The target is a YCII-related domain-containing protein from Actinomycetota.

Target sequence: MKYAMLIYGDDSQWVDLPGEEKVKLRAEEMPRWVALFEELQKADPDVSGHELDGRTTAKVVRVRDGERIVTDGPFAETKEVVGGVFLADLPDLDEAIRLASQIPVAEMGSIEIRPVVQ

Starting nanobody, numbered sequentially along the chain: EVQLLESGGGLVQPGGSLRLSCAASGRDFSLIRMAWFRQAPGKERELVSEINYKGITDYADSVKGRFTISRDNSKNTLYLQMNSLKPEDTAVYYCNAAVLGRWIFSDYWGQGTLVTVSS

Predicted structure:
């Protein structure tokens, strides 16, 4: 079954880090991502990931009474905003949860898992 | 954003050799792995070879012993040395990179370079 994994995080936690801390964090995260990517690719060779740009680039569009309304920023004012998405064809939800728990940002943010309507 | 530019494709006789290059450019990025894919006419795209950020390589069975993937980290360039080329190696060859961003990986693709192996 195909699952969407929505990566939520507080971008200010990354942006506000000193450069030395960013380098150290990345060095710790890289081997974890490599191992996870290898597992994802074995389960779904077509797995694809898409990182979204920061919350300040977001636009929200609505149409009310025939009038287009455009506002800046993400729809909800929360500390965590969606920063990425990937789709993976996985055996079941238990496997999706297991793999999502290995995503480094899950320790400081959230991973929302949704089955894709088939 | 990462941009990938392939080069080195062309026409070669069976038994010949070619070296493909893929130059990666863009803002500061962390490469999880790079890979060569190929797509022959009427066929699905297939993985040819890959190399992860630690330099560990893997190859499709059909190219083992004939193709060698390598990477020059100082130039952010991926190579595919193709020896003992066969007509069945004829395809458009694509460079692919999995790049770790802030939260997640993203895939980037080059536009492809044509390799034709023909008498």
């Amino acid at each position: 079954m195909k699952y969407a994994m929505l990566i939520y995080g507080d971008d200010s936690q990354w942006v506000d880090l000193p450069g030395e801390e960013k380098v150290k964090l990345r060095a710790e995260e890289m081997p974890r991502w490599v191992a996870l990517f290898e597992e994802l690719q074995k389960a779904d060779p077509d797995v694809s990931g898409h990182e979204l740009d920061g919350r300040t680039t977001a636009k929200v569009v609505r149409v009310r009474d025939g009038e287009r309304i455009v506002t800046d920023g993400p729809f909800a004012e929360t500390k965590e905003v969606v920063g990425g998405v990937f789709l993976a064809d996985l055996p079941d939800l238990d496997e999706a949860i297991r793999l999502a728990s290995q995503i480094p940002v899950a320790e400081m943010g959230s991973i929302e898992i949704r089955p894709v309507v088939q | 954003e990462v941009q990938l530019l392939e080069s080195g494709g062309g026409l070669v006789q069976p038994g010949g050799s070619l070296r493909l290059s893929c130059a990666a450019s863009g803002r500061d990025f962390s490469l999880i792995r790079m890979a060569w894919f190929r797509q022959a006419p009427g066929k699905e795209r297939e993985l040819v070879s890959e190399i992860n950020y630690k330099g560990i390589t893997d190859y499709a069975d059909s190219v083992k012993g004939r193709f060698t993937i390598s990477r020059d980290n100082s130039k952010n360039t991926l190579y595919l040395q193709m020896n003992s080329l066969k007509p069945e190696d004829t395809a458009v060859y694509y460079c692919n990179a999995a790049v770790l961003g802030r939260w997640i990986f993203s895939d980037y693709w080059g536009q492809g370079t044509l390799v034709t192996v023909s008498s």

Every structure and outcome here is a computed prediction, and none comes from a laboratory measurement.

## Round 1: D107T

The binder's Asp107, in CDR3, only grazes target Val47, Ser48 and Gly49. Is D107T predicted to be beneficial, detrimental or neutral?

Beneficial, and it becomes the parent. Thr107 rests against target Ser48 and hydrogen-bonds to the Gly49 backbone through both its own backbone and its side chain. Threonine favors extended conformations, which probably helps CDR3 pair with this strand.

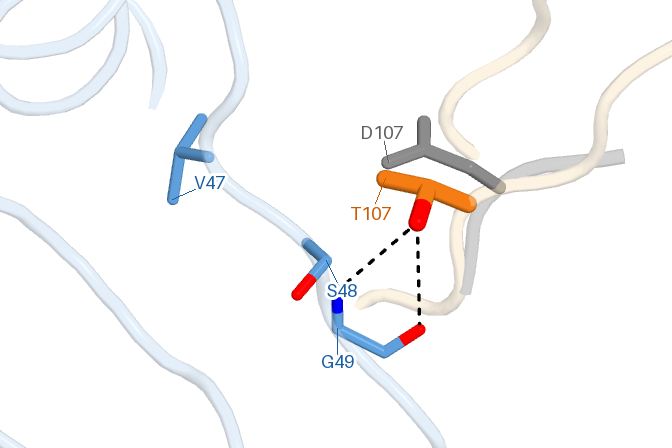
D107T beside target Val47, Ser48 and Gly49, with the old side chain gray, the new one orange and target residues blue. Here and below, any dashes link polar atoms that lie close in one sampled model; the description keeps to bonds found in a majority of the models.

## Round 2: W103R

Trp103 in CDR3 lies against target Gly9, Asp10, Asp11, Glu51, Gly83 and Val105. Could W103R weaken the interaction?

Unlikely: it is predicted to strengthen it, and joins D107T in the parent. Arg103 keeps a backbone hydrogen bond to target Glu51, meets Trp14 and Leu25, and forms a salt bridge with Glu29. A long, positive side chain seems to suit these acidic surroundings.

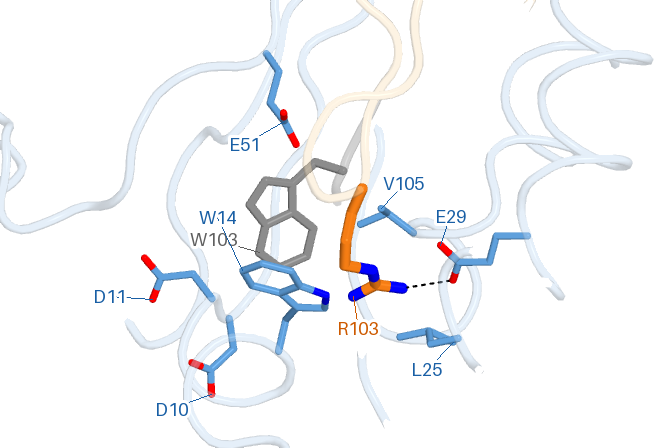
W103R with target Asp11, Trp14, Leu25, Glu29 and Glu51.

## Round 3: S30L

The binder's Ser30, in CDR1, hydrogen-bonds to target Arg26 and touches target Met30. Does S30L raise, lower or preserve predicted binding?

It preserves it, and the parent stays. Leucine leans on both target residues but gives up the hydrogen bond, apparently an even trade.

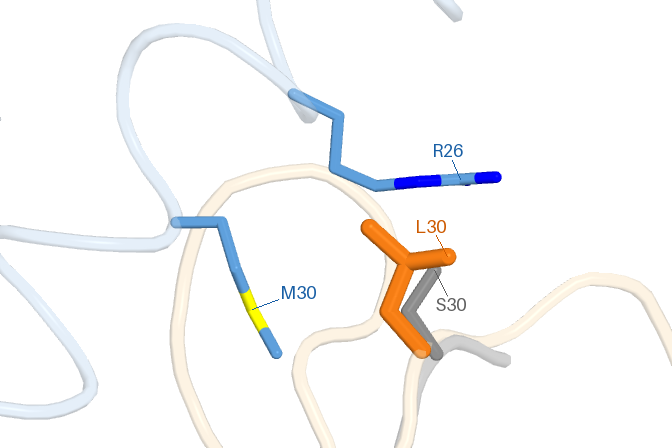
S30L with target Arg26 and Met30.

## Round 4: L100V/F105I/T107H

In CDR3, Leu100 contacts target Arg26, Met30 and Trp33; Phe105 sits among Trp33, Phe37, Leu40, Gly49 and Phe86; and Thr107 pairs with Gly49. Is L100V/F105I/T107H expected to bind better than the parent?

No, it is predicted to be far poorer. Val100 loses target Met30, Ile105 loses Leu40 and Phe86, and His107 bonds to Ser48 instead of Gly49. The smaller residues may underfill the hydrophobic surface, but no single mutation can be blamed.

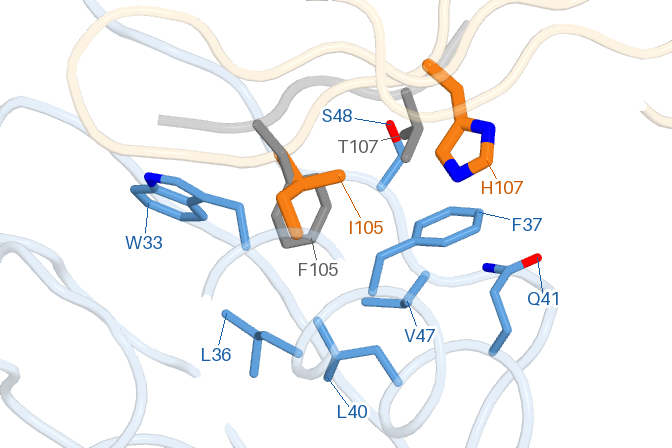
F105I and T107H with target Trp33, Phe37, Leu40 and Ser48.

## Round 5: N52D

Asn52 in CDR2 just brushes target Glu38. Does N52D come out beneficial, detrimental or neutral in the prediction?

Neutral, so it is not kept. Asp52 puts a negative charge near target Glu38, but solvent may screen the repulsion at so loose a contact.

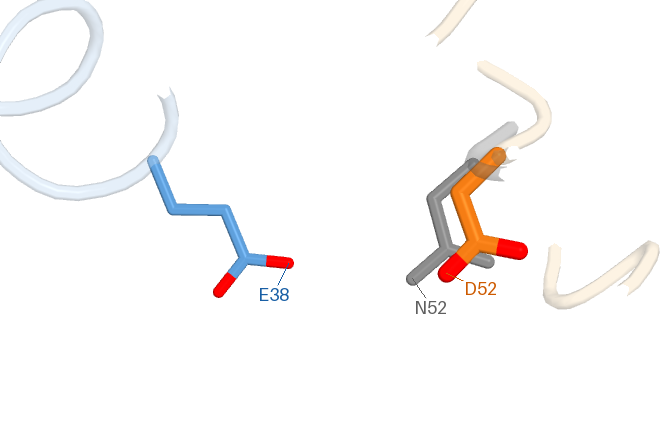
N52D beside target Glu38.

## Round 6: D58N

Asp58 in CDR2 has no consistent contact with the target. Could D58N weaken binding?

Unlikely: predicted binding stays similar, and the parent is unchanged. Asn58 makes no lasting contact either, so the charge here probably matters little.

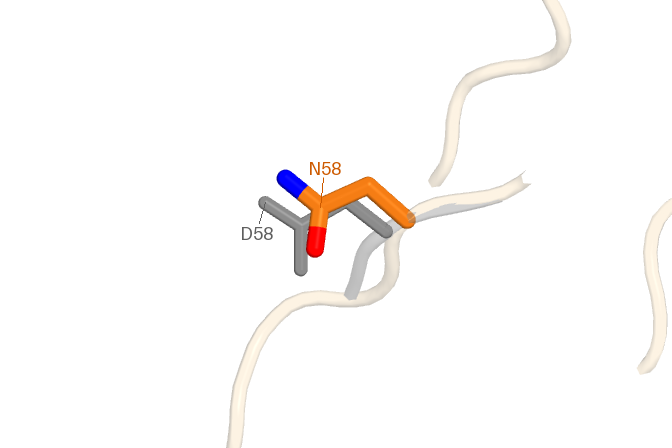
D58N, with no target residue near enough to draw.

## Round 7: S106T

Ser106 in CDR3 hydrogen-bonds to the backbone of target Glu51. Should we expect S106T to raise, lower or preserve binding?

The prediction is that it preserves it, and serine stays. Thr106 keeps the bond and adds contact with target Gly49 and His50. The shared hydroxyl seems to count for more than the extra methyl.

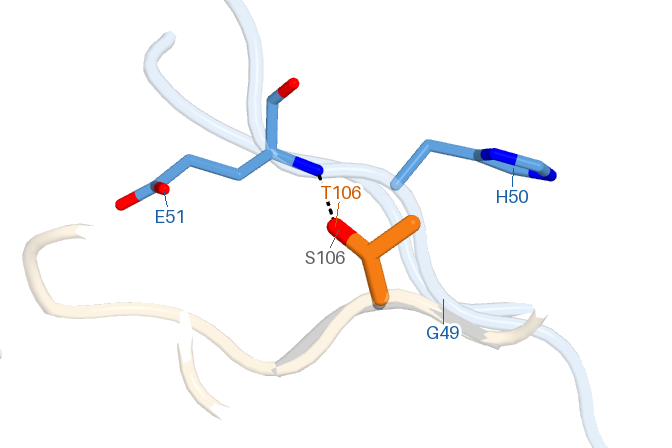
S106T with target Gly49, His50 and Glu51.

## Round 8: S106G

S106G removes the side chain that bonds to the target's Glu51 backbone. Is this version a better binder than the parent?

No, it is predicted to be much worse, with no reliable placement on the target. Losing the hydroxyl and making CDR3 more flexible could both contribute.

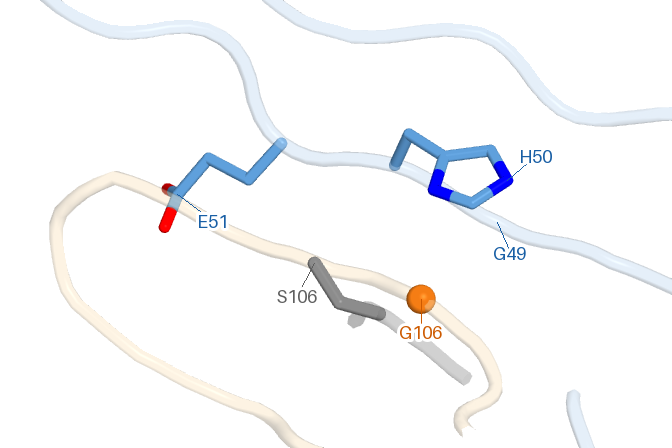
S106G laid onto the parent's pose, with target Gly49, His50 and Glu51.

## Round 9: L31V/R33I/N52D

In CDR1, Leu31 grazes target Met30 and Arg33 lies on target Phe37, while Asn52 in CDR2 brushes Glu38. Is L31V/R33I/N52D predicted to help, hurt or do neither?

It helps, and all three mutations enter the parent. Val31 remains peripheral, Ile33 covers target Phe37 and Glu38, and Asp52 sits near Glu38. Isoleucine may suit this helix face better than arginine. N52D alone was neutral, which points toward the CDR1 changes without isolating either.

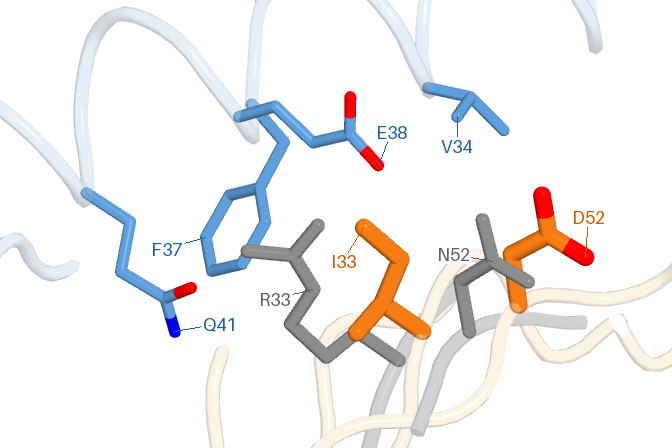
R33I and N52D with target Val34, Phe37, Glu38 and Gln41.

## Round 10: R103Y

In this parent, Arg103 touches target Trp14 and Val105 and forms a salt bridge with Glu29. Could R103Y weaken the interaction?

Yes, predicted binding drops sharply. Tyr103 hydrogen-bonds to target Asp11 and meets Gly83 and Val105, but loses Trp14 and Glu29. Both aromatics tried here trail arginine, suggesting that its charge and reach matter.

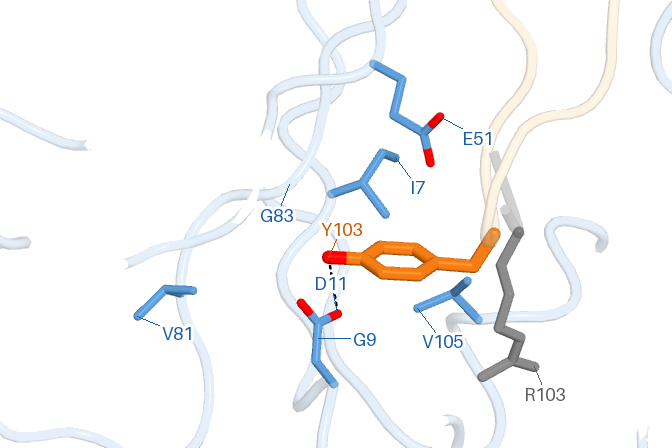
R103Y with target Asp11, Glu51, Gly83 and Val105.

## Round 11: Y53L

Tyr53 in CDR2 rests on target Met30 and Val34. Does Y53L raise, lower or preserve modelled binding?

It lowers it greatly. Leu53 holds no steady contact, and the binder's Ile32 and Leu100 lose target Trp33. Leucine is probably too short to replace the ring against this helix.

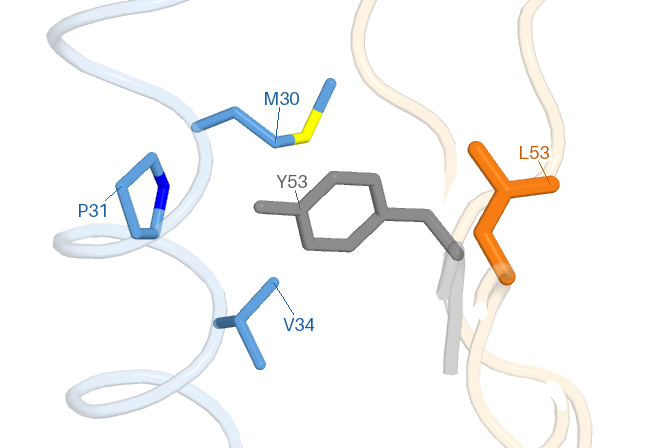
Y53L with target Met30, Pro31 and Val34.

## Round 12: D52L

The binder's Asp52 sits close to the like charge of target Glu38. Is the D52L version expected to outdo the parent?

No, it is predicted to bind less well. Leu52 removes the charge and touches target Val34, but the binder's Arg102 loses its salt bridge to Asp11. The local contacts do not explain the loss; a small polar residue may better support CDR2's shape.

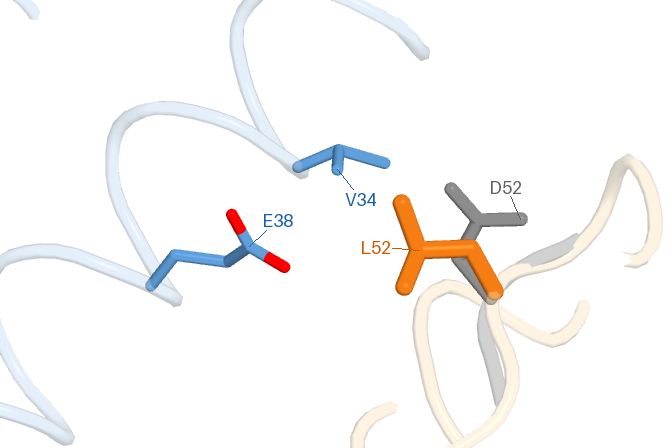
D52L with target Val34 and Glu38.

## Round 13: S30A/I104L/F105H

Ser30 bonds to target Arg26, Ile104 nestles among target Ile7, Glu51, Gly83, Gly84 and Phe86, and Phe105 fills the neighboring aromatic patch. Is S30A/I104L/F105H beneficial, detrimental or neutral in the prediction?

Strongly detrimental, leaving no trustworthy pose. Position 30 tolerated losing its hydroxyl earlier, so the reshaped residue 104 and more polar residue 105 are likelier causes, though neither is tested alone.

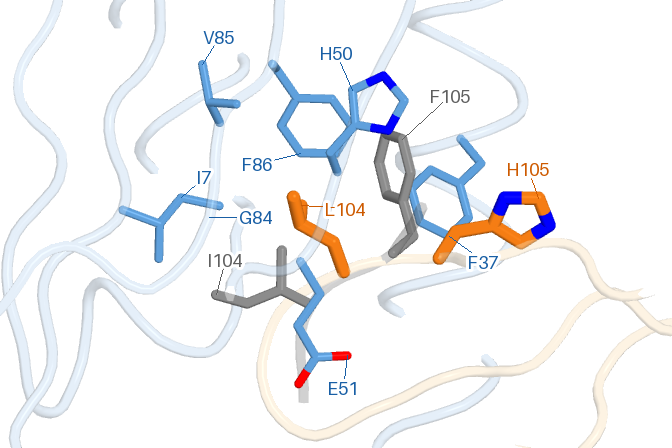
I104L and F105H with target Ile7, Phe37, Glu51 and Phe86.

## Round 14: S30M

The binder's Ser30 now contacts the target through its hydrogen bond to Arg26. Could S30M weaken binding?

Unlikely: the prediction is about the same, and serine stays. Like leucine, methionine lies against target Arg26 and Met30, and this packing seems to offset the lost bond.

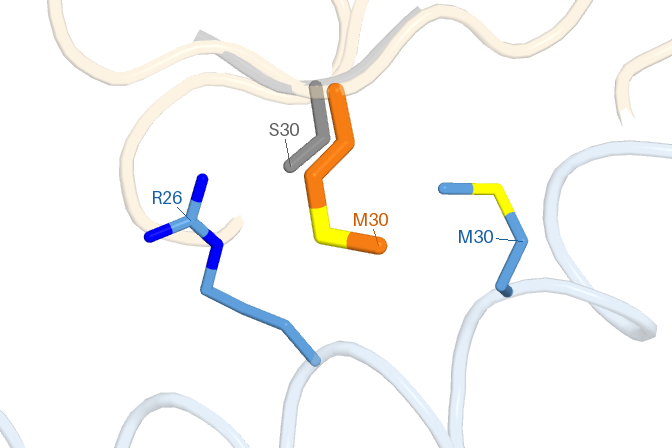
S30M with target Arg26 and Met30.

## Round 15: Y53R

Y53R replaces the ring that covers target Met30 and Val34. Does it raise, lower or preserve predicted binding?

It lowers it, though less severely than leucine did. Arg53 still reaches both target residues, but a flexible, charged chain probably fits this nonpolar patch less well than tyrosine.

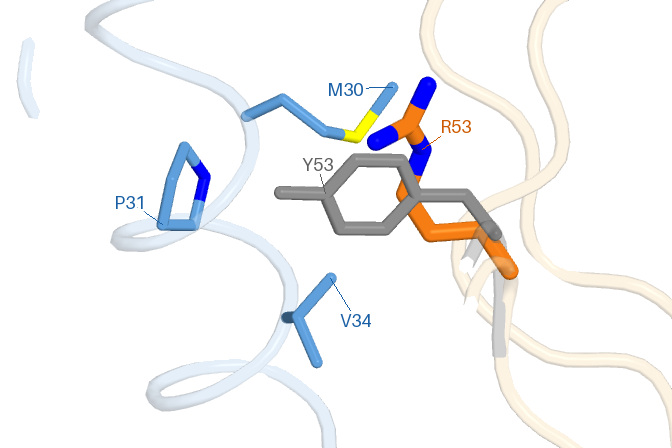
Y53R with target Met30, Pro31 and Val34.

## Round 16: S106Y

Ser106 offers a small hydroxyl to the backbone of target Glu51. Does S106Y make a better binder than the parent?

No, a far poorer one in the prediction. Tyr106 contacts target His50 and hydrogen-bonds to Glu51, but the serine's bond to that backbone is gone, and the binder's Arg102 loses its Asp11 salt bridge. The bulky ring may displace CDR3.

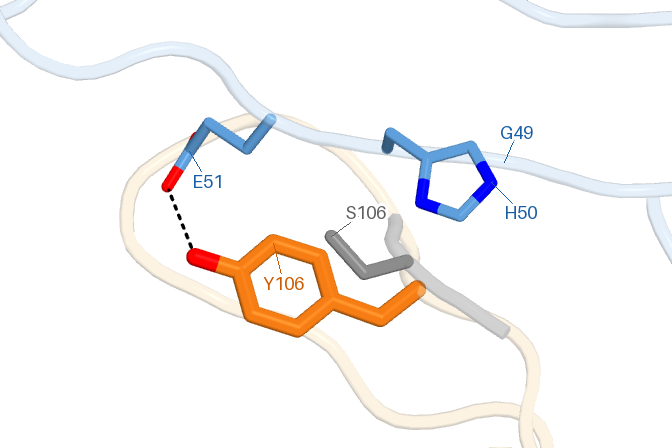
S106Y with target Gly49, His50 and Glu51.

## Round 17: L100D

The binder's Leu100 lies against target Arg26, Met30 and Trp33. Is L100D predicted to be beneficial, detrimental or neutral?

Highly detrimental. Asp100 forms a salt bridge with target Arg26 but loses Trp33, and the binder's Ser30 and Arg102 lose their bonds to Arg26. The new ion pair apparently cannot repay the lost hydrophobic packing.

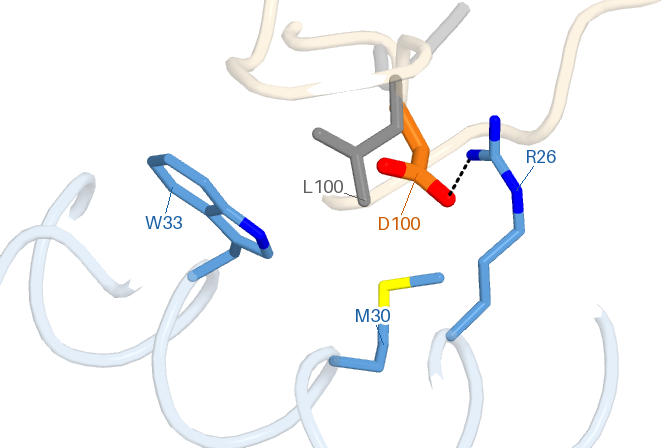
L100D with target Arg26, Met30 and Trp33.

## Round 18: V31S/E50F/Y53F

Val31 in CDR1 grazes target Met30. In CDR2, Glu50 lies near target Glu38, and Tyr53 covers Met30 and Val34. Could V31S/E50F/Y53F weaken the interaction?

Yes, predicted binding falls steeply. Ser31 stays peripheral, Phe50 meets target Glu38 and Phe53 keeps the tyrosine's contacts, while the binder's Ser30 and Ile32 lose contacts with the helix. CDR1 may have shifted, but the three effects cannot be separated.

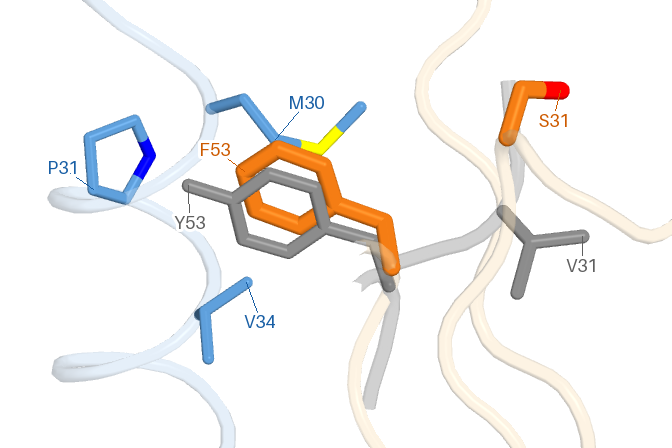
Y53F and V31S with target Met30, Pro31 and Val34.

## What this target wants

The best design is the parent from round 9, carrying L31V/R33I/N52D/W103R/D107T. It is predicted to bind far better than the starting nanobody, with a confidently modelled interface.

Final sequence: EVQLLESGGGLVQPGGSLRLSCAASGRDFSVIIMAWFRQAPGKERELVSEIDYKGITDYADSVKGRFTISRDNSKNTLYLQMNSLKPEDTAVYYCNAAVLGRRIFSTYWGQGTLVTVSS

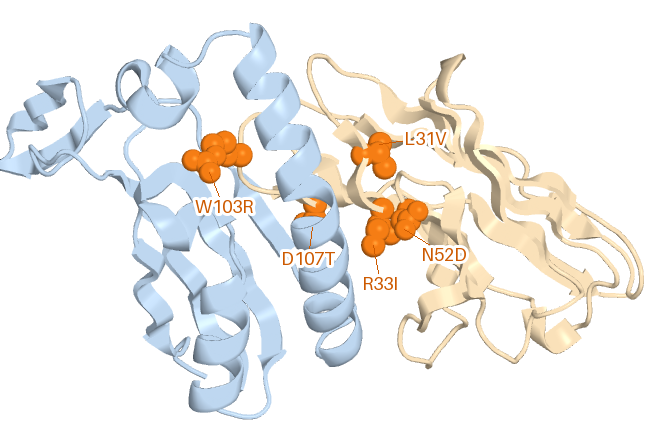
The final complex, with the target pale blue, the binder pale orange and the changed side chains as orange spheres.

The predictions favor an interface carried mainly by CDR3. Binder positions 100, 104 and 105 supply hydrophobic side chains: leucine against target Met30 and Trp33, isoleucine against Ile7 and Phe86, and phenylalanine among Trp33, Phe37 and Leu40. Arg102 pairs with target Asp11 and Asp53, and arginine is preferred at 103, near Glu29. Serine or threonine at 106 and threonine at 107 provide small hydroxyls that bond to the target strand's backbone.

Along the target helix, the favored design places Ile32, Ile33 and Tyr53 over Met30, Trp33, Val34 and Phe37, with a small polar residue at binder position 52. Positions 30 and 58 tolerate the substitutions tried.

The predictions argue against aromatics at 103, glycine or a bulky ring at 106, aspartate at 100, leucine at 52, and leucine or arginine at 53. Changing Phe105 also looks risky, although it was only tried alongside other mutations.